Designing a minibinder for a Vibrio vulnificus DUF6795 protein

The target is a DUF6795 domain-containing protein from Vibrio vulnificus, possibly just one domain of it. The site spans several strands and nearby loops, mixing aromatic, aliphatic and charged side chains.

Target sequence: MNKYVLSPEISGHLTLDGKILENKEIYLECGFLKYRYNDETKTDLNGYFHFDPMIHSQWLKKSPLNQSYSYIGIYIIIEKEKIYLWESLFGYNQPFDFIVNNLKNLNCDLSTSEYLYYFKNTIVPNGVDLMLLSRCDIKGYKRREKYESI

Starting binder, a helical minibinder of 63 residues: MSEEDDGNFEIAIDLYQRALRDAKDPSVDSEDVRRLLKFATLYLKVAKKVSFGEAYEFLKRFA

All structures and outcomes here are computed rather than measured, and real binding may differ. Each mutant is compared with the parent sequence, meaning the best design so far. Target residues are marked as such; all others belong to the binder.

1. Problem: Is the R35Y mutant predicted to bind less well than the parent sequence? Solution: No, better binding is predicted. In helix 2, R35 forms a salt bridge with target E29 and contacts target Y71, but lies near the like charges of target R36 and K82. Tyrosine packs against target Y71 and L89, while neighbouring R34 gains hydrogen bonds to target Y71 and Y84. Trading repulsion for aromatic packing probably outweighs the lost bridge. The swap is carried forward.

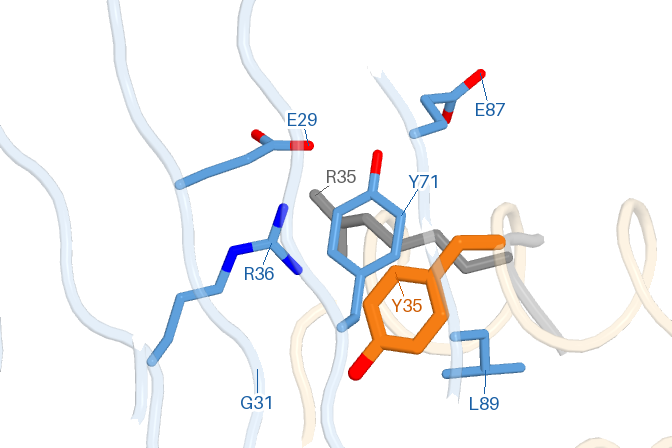
R35Y near target E29, R36, Y71 and L89, with the old side chain gray, the new one orange and target residues blue. Each close-up shows one of several predicted models, with close polar atoms joined by dashes; some don't hold up in repeat predictions, and the text doesn't count them.

2. Problem: Following Y35T+L42Y, how does the binder compare with the parent sequence? Solution: It is predicted to bind far worse. In helix 2, threonine still touches target Y71 but no longer reaches target L89. Y42 keeps leucine's contacts with target L116, L133 and Y147 and adds target M131. Lost aromatic packing or crowding by the larger Y42 could be responsible, and the pair is dropped.

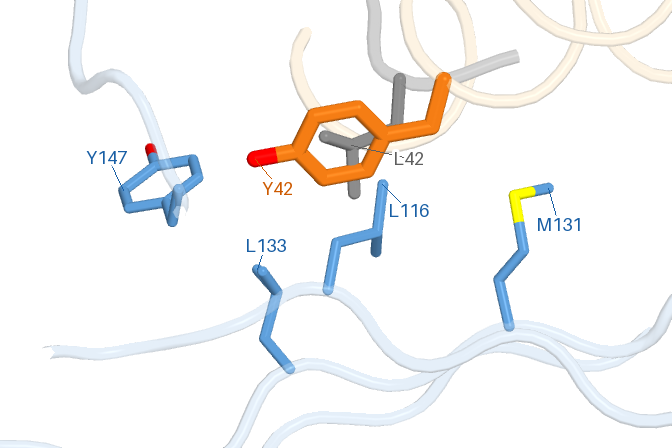
L42Y among target L116, M131, L133 and Y147.

3. Problem: Is it true that V28L would leave predicted binding unaffected? Solution: Yes, the predicted binding is essentially unchanged. This loop valine rests against target K34, and leucine also reaches target L33. Other contacts shift in both directions, and the extra reach brings no clear benefit, so valine stays.

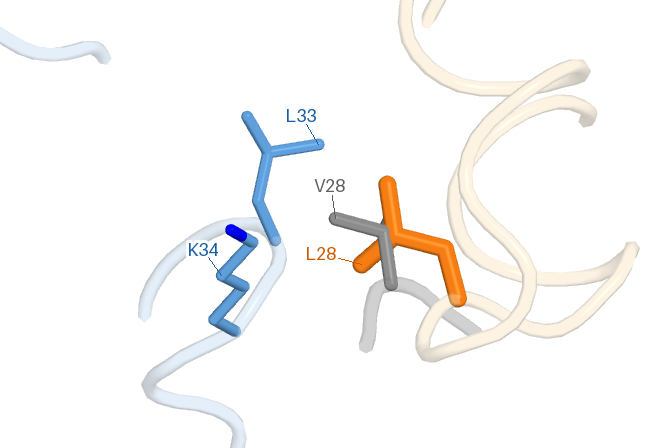
V28L beside target L33 and K34.

4. Problem: Is the K38E mutant expected to bind less well than the parent sequence? Solution: Yes, much weaker binding is expected. K38 in helix 2 forms a salt bridge with target E87 and lies against target L133 and Y147. The mutant cannot be placed reliably on the target, plausibly because acid now faces acid.

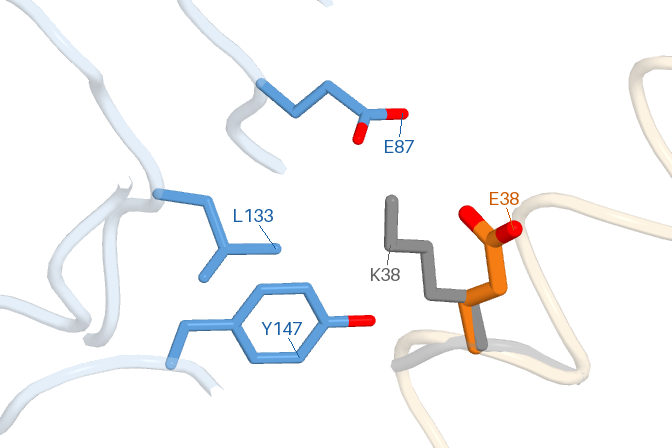
K38E, laid onto the parent's pose, with target E87, L133 and Y147.

5. Problem: Following L15V+F52I, how does the binder compare with the parent sequence? Solution: It is predicted to bind comparably. In helix 1, the shorter V15 keeps target Y69 but loses target L89. In helix 3, I52 keeps target Y147 and exchanges target I150 for E148. These smaller hydrophobic residues seem tolerable together, but the parent sequence stands.

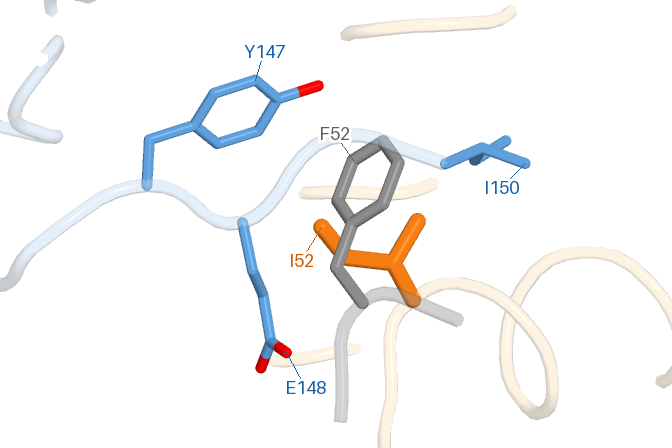
F52I near target Y147, E148 and I150.

6. Problem: Is it true that D14W would leave predicted binding unaffected? Solution: No, predicted binding drops sharply. D14 in helix 1 touches target Y69 and hydrogen-bonds to it. With tryptophan, no dependable binding arrangement emerges; the large ring may fit poorly where a small polar group sat.

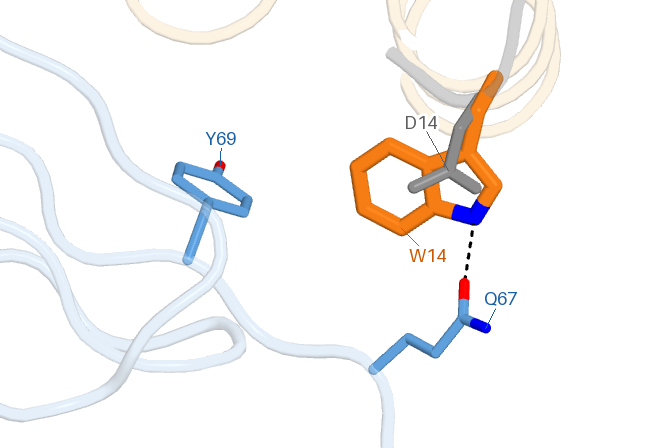
D14W near target Q67 and Y69.

7. Problem: Is the F39E mutant predicted to bind less well than the parent sequence? Solution: Yes, far weaker binding is predicted. F39 in helix 2 lies across target Y71, E87, S88 and L89. Glutamate leaves the complex uncertain, probably because it removes that ring and brings a negative charge beside target E87.

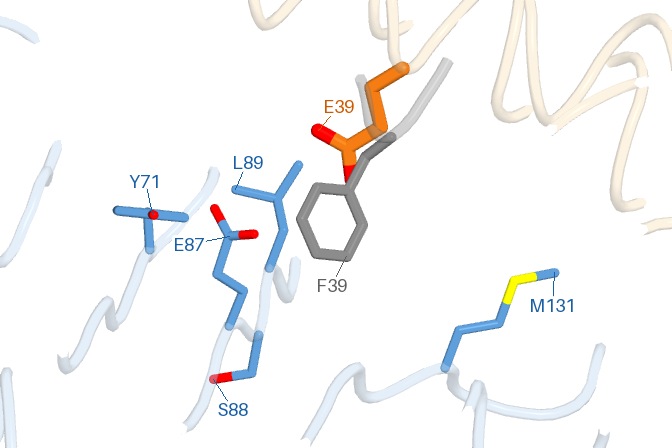
F39E, laid onto the parent's pose, with target Y71, E87, S88 and L89.

8. Problem: Following L15K, how does the binder compare with the parent sequence? Solution: It is predicted to bind far worse. L15 nestles against target Y69 and L89, and the lysine mutant finds no convincing fit. A charge is likely costly on this hydrophobic patch, where valine was tolerated alongside F52I.

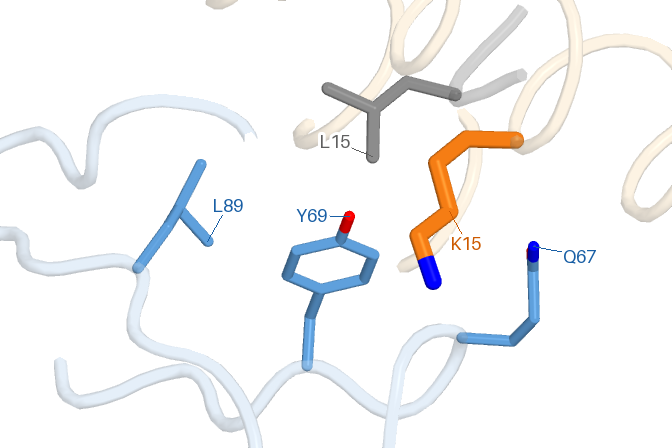
L15K near target Q67, Y69 and L89.

9. Problem: Is it true that R34Q would leave predicted binding unaffected? Solution: No, binding is expected to drop. From helix 2, R34 forms salt bridges with target E29 and E87 and hydrogen bonds with target Y71 and Y84. The shorter, neutral glutamine makes no lasting contact. New contacts elsewhere, including I11 against target Y69, apparently do not compensate.

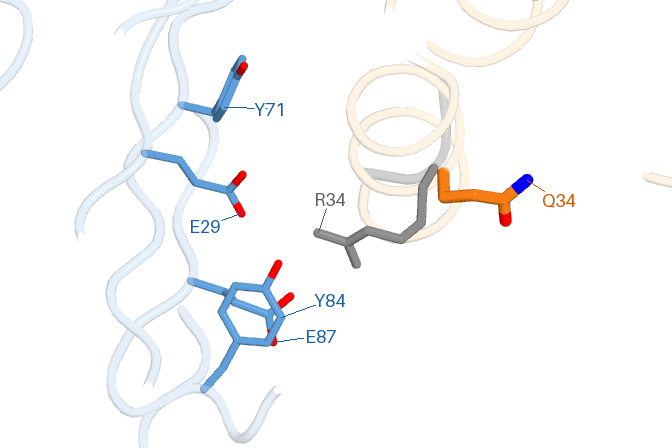
R34Q near target E29, Y71, Y84 and E87.

10. Problem: Is the F39M mutant expected to bind less well than the parent sequence? Solution: Yes, much weaker binding is expected. Methionine is hydrophobic, yet the mutant has no well-defined position on the target. The surface at target E87, S88 and L89 seems to need phenylalanine's flat, rigid shape as well as its nonpolar character.

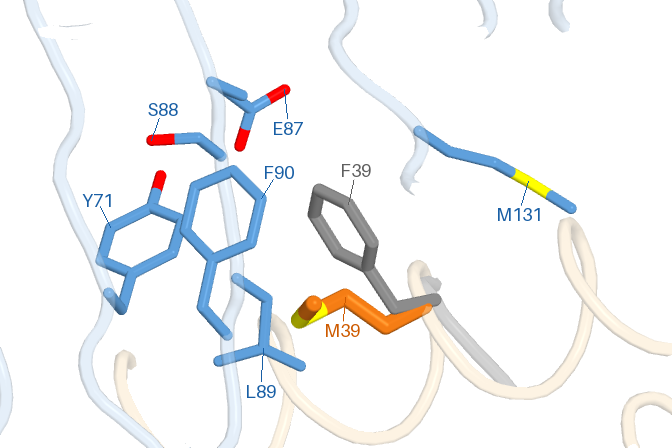
F39M, laid onto the parent's pose, with target Y71, E87, S88 and L89.

11. Problem: Following L15Y+Y43W, how does the binder compare with the parent sequence? Solution: It is predicted to bind far worse. Both swaps add bulk, where L15 meets target Y69 and L89 and where Y43, in helix 2, meets target M131. No trustworthy complex results, and crowding at either position could be the cause.

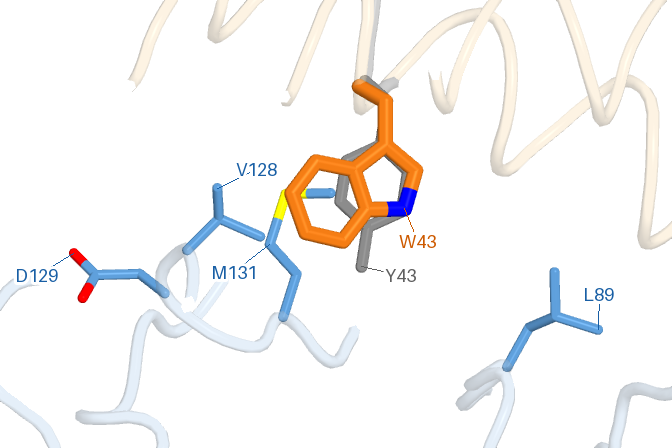
Y43W near target L89, V128, D129 and M131.

12. Problem: Is it true that K38R+F39Y would leave predicted binding unaffected? Solution: No, predicted binding falls steeply. Arginine preserves the charge facing target E87, and tyrosine preserves the ring over target S88 and L89, yet the binder's placement becomes unreliable. There may be little room for a broader charged group or an added hydroxyl, though neither swap is tested alone.

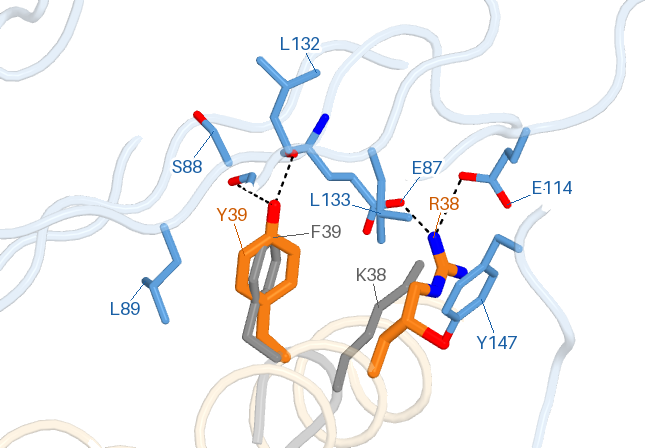
K38R+F39Y near target E87, S88, L89, L133 and Y147.

13. Problem: Is the D25V mutant predicted to bind less well than the parent sequence? Solution: Yes, far weaker binding is predicted. D25, in the loop before helix 2, forms a salt bridge with target K34. Valine cannot do so, and the modelled complex becomes doubtful. Its branched side chain may also disturb the loop's shape.

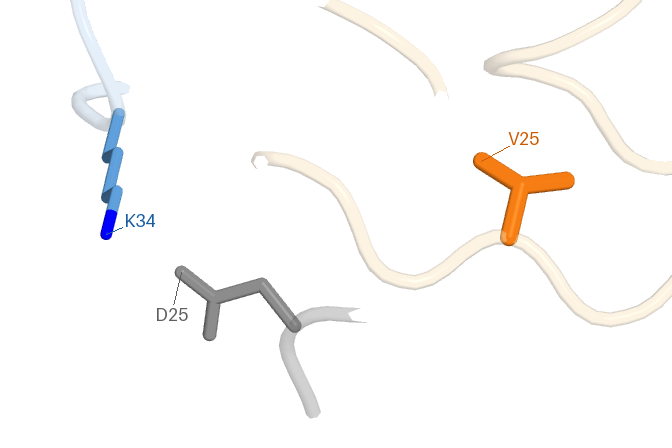
D25V, laid onto the parent's pose, with target K34.

14. Problem: Following L15V+K38Y, how does the binder compare with the parent sequence? Solution: It is predicted to bind far worse. The mutant lacks a credible docking position. Since L15V was tolerated in mutant 5, suspicion falls on K38Y, which removes the charge pairing with target E87 and puts a ring near target L133 and Y147. Its effect is not isolated, however.

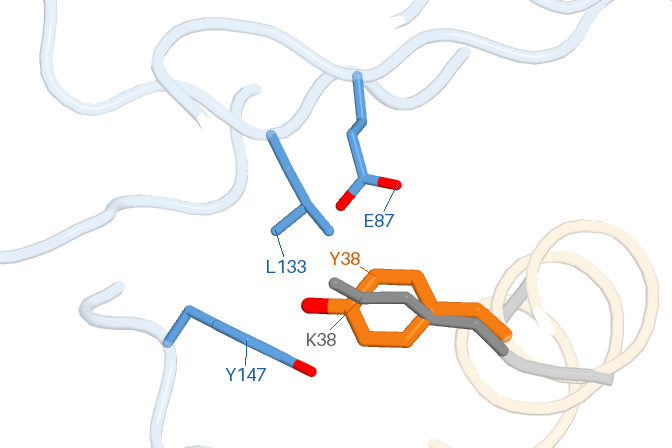
K38Y, laid onto the parent's pose, with target E87, L133 and Y147.

15. Problem: Is it true that G53K would leave predicted binding unaffected? Solution: No, binding is expected to rise. G53 in helix 3 only grazes target I150, and lysine has no persistent partner, so its own contacts do not explain the gain. Replacing flexible glycine may steady the helix. Elsewhere, D29 gains a salt bridge with target R36. This mutant becomes the parent sequence.

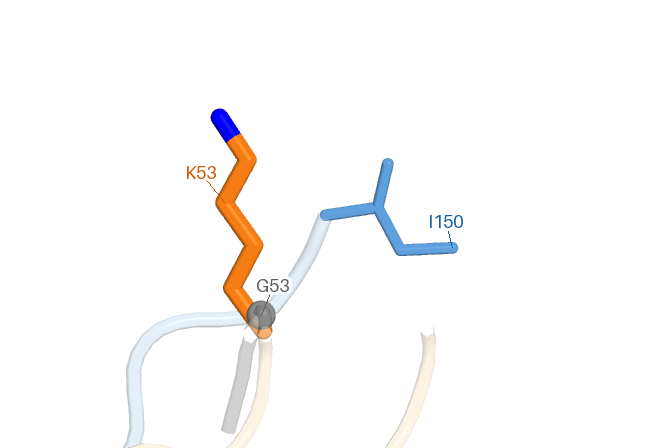
G53K near target I150.

16. Problem: Is the R18E+R34M mutant expected to bind less well than the parent sequence? Solution: Yes, much weaker binding is expected. R18 in helix 1 hydrogen-bonds to the backbone of target Q67 and leans on target Y69, whereas glutamate merely brushes the target. M34 loses arginine's links to target Y84 and E87, and the bridge from D29 to target R36 also goes. Both swaps may contribute.

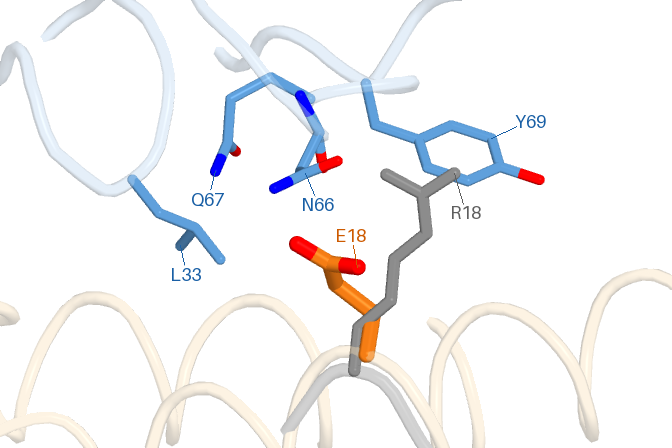
R18E near target L33, N66, Q67 and Y69.

17. Problem: Following G7K+D32S, how does the binder compare with the parent sequence? Solution: It is predicted to bind better. In helix 1, G7 hardly reaches target V128, while lysine packs against it and hydrogen-bonds to the backbone of target N126. In helix 2, D32 only skims target K34 and R36, while serine settles against target Y71. Nearby D29 gains hydrogen bonds to target Y71 and the backbone of target L33. The bridge from D25 to target K34 disappears, so its loss alone may not explain mutant 13. Neither swap can take sole credit, and both are kept.

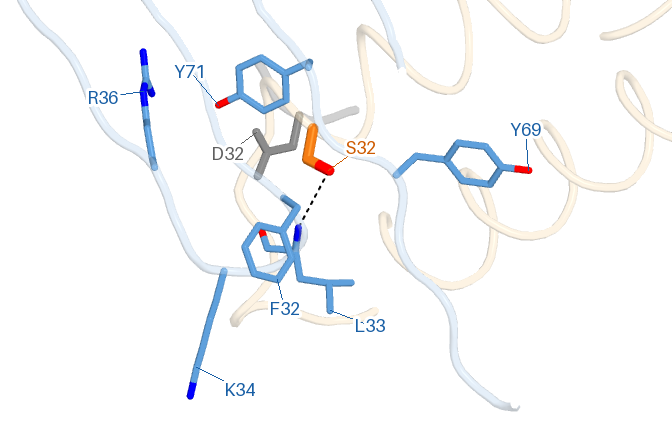
D32S near target L33, K34, R36, Y69 and Y71.

The best design overall carries G7K+D32S+R35Y+G53K. It has a confidently modelled interface and is predicted to bind far better than the starting binder.

Final sequence: MSEEDDKNFEIAIDLYQRALRDAKDPSVDSESVRYLLKFATLYLKVAKKVSFKEAYEFLKRFA

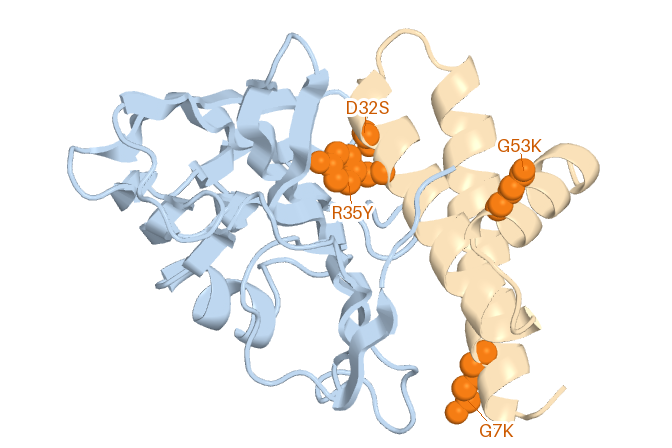
The final complex, with the target pale blue, the binder pale orange and side chains that differ from the start as orange spheres.

What does this target want from a binder? The predictions favor an interface centred on helix 2: phenylalanine at 39 over target E87, S88 and L89, tyrosine at 35 against target Y71, lysine at 38 for target E87, and arginine at 34 for target E29, Y84 and E87. L42, Y43 and V46 extend the packing over target L116, Y118, M131 and L133. In helix 1, a modest aliphatic residue at 15 suits target Y69 and L89, with R18 alongside. At the edges, the predictions favor lysine over glycine at 53, and K7 together with S32.

They disfavor glutamate at 38 or 39, methionine at 39, lysine at 15, glutamine at 34, tryptophan at 14 and valine at 25. Paired swaps that enlarge the packed side chains also fare poorly in the models, even when charge and aromatic character are preserved.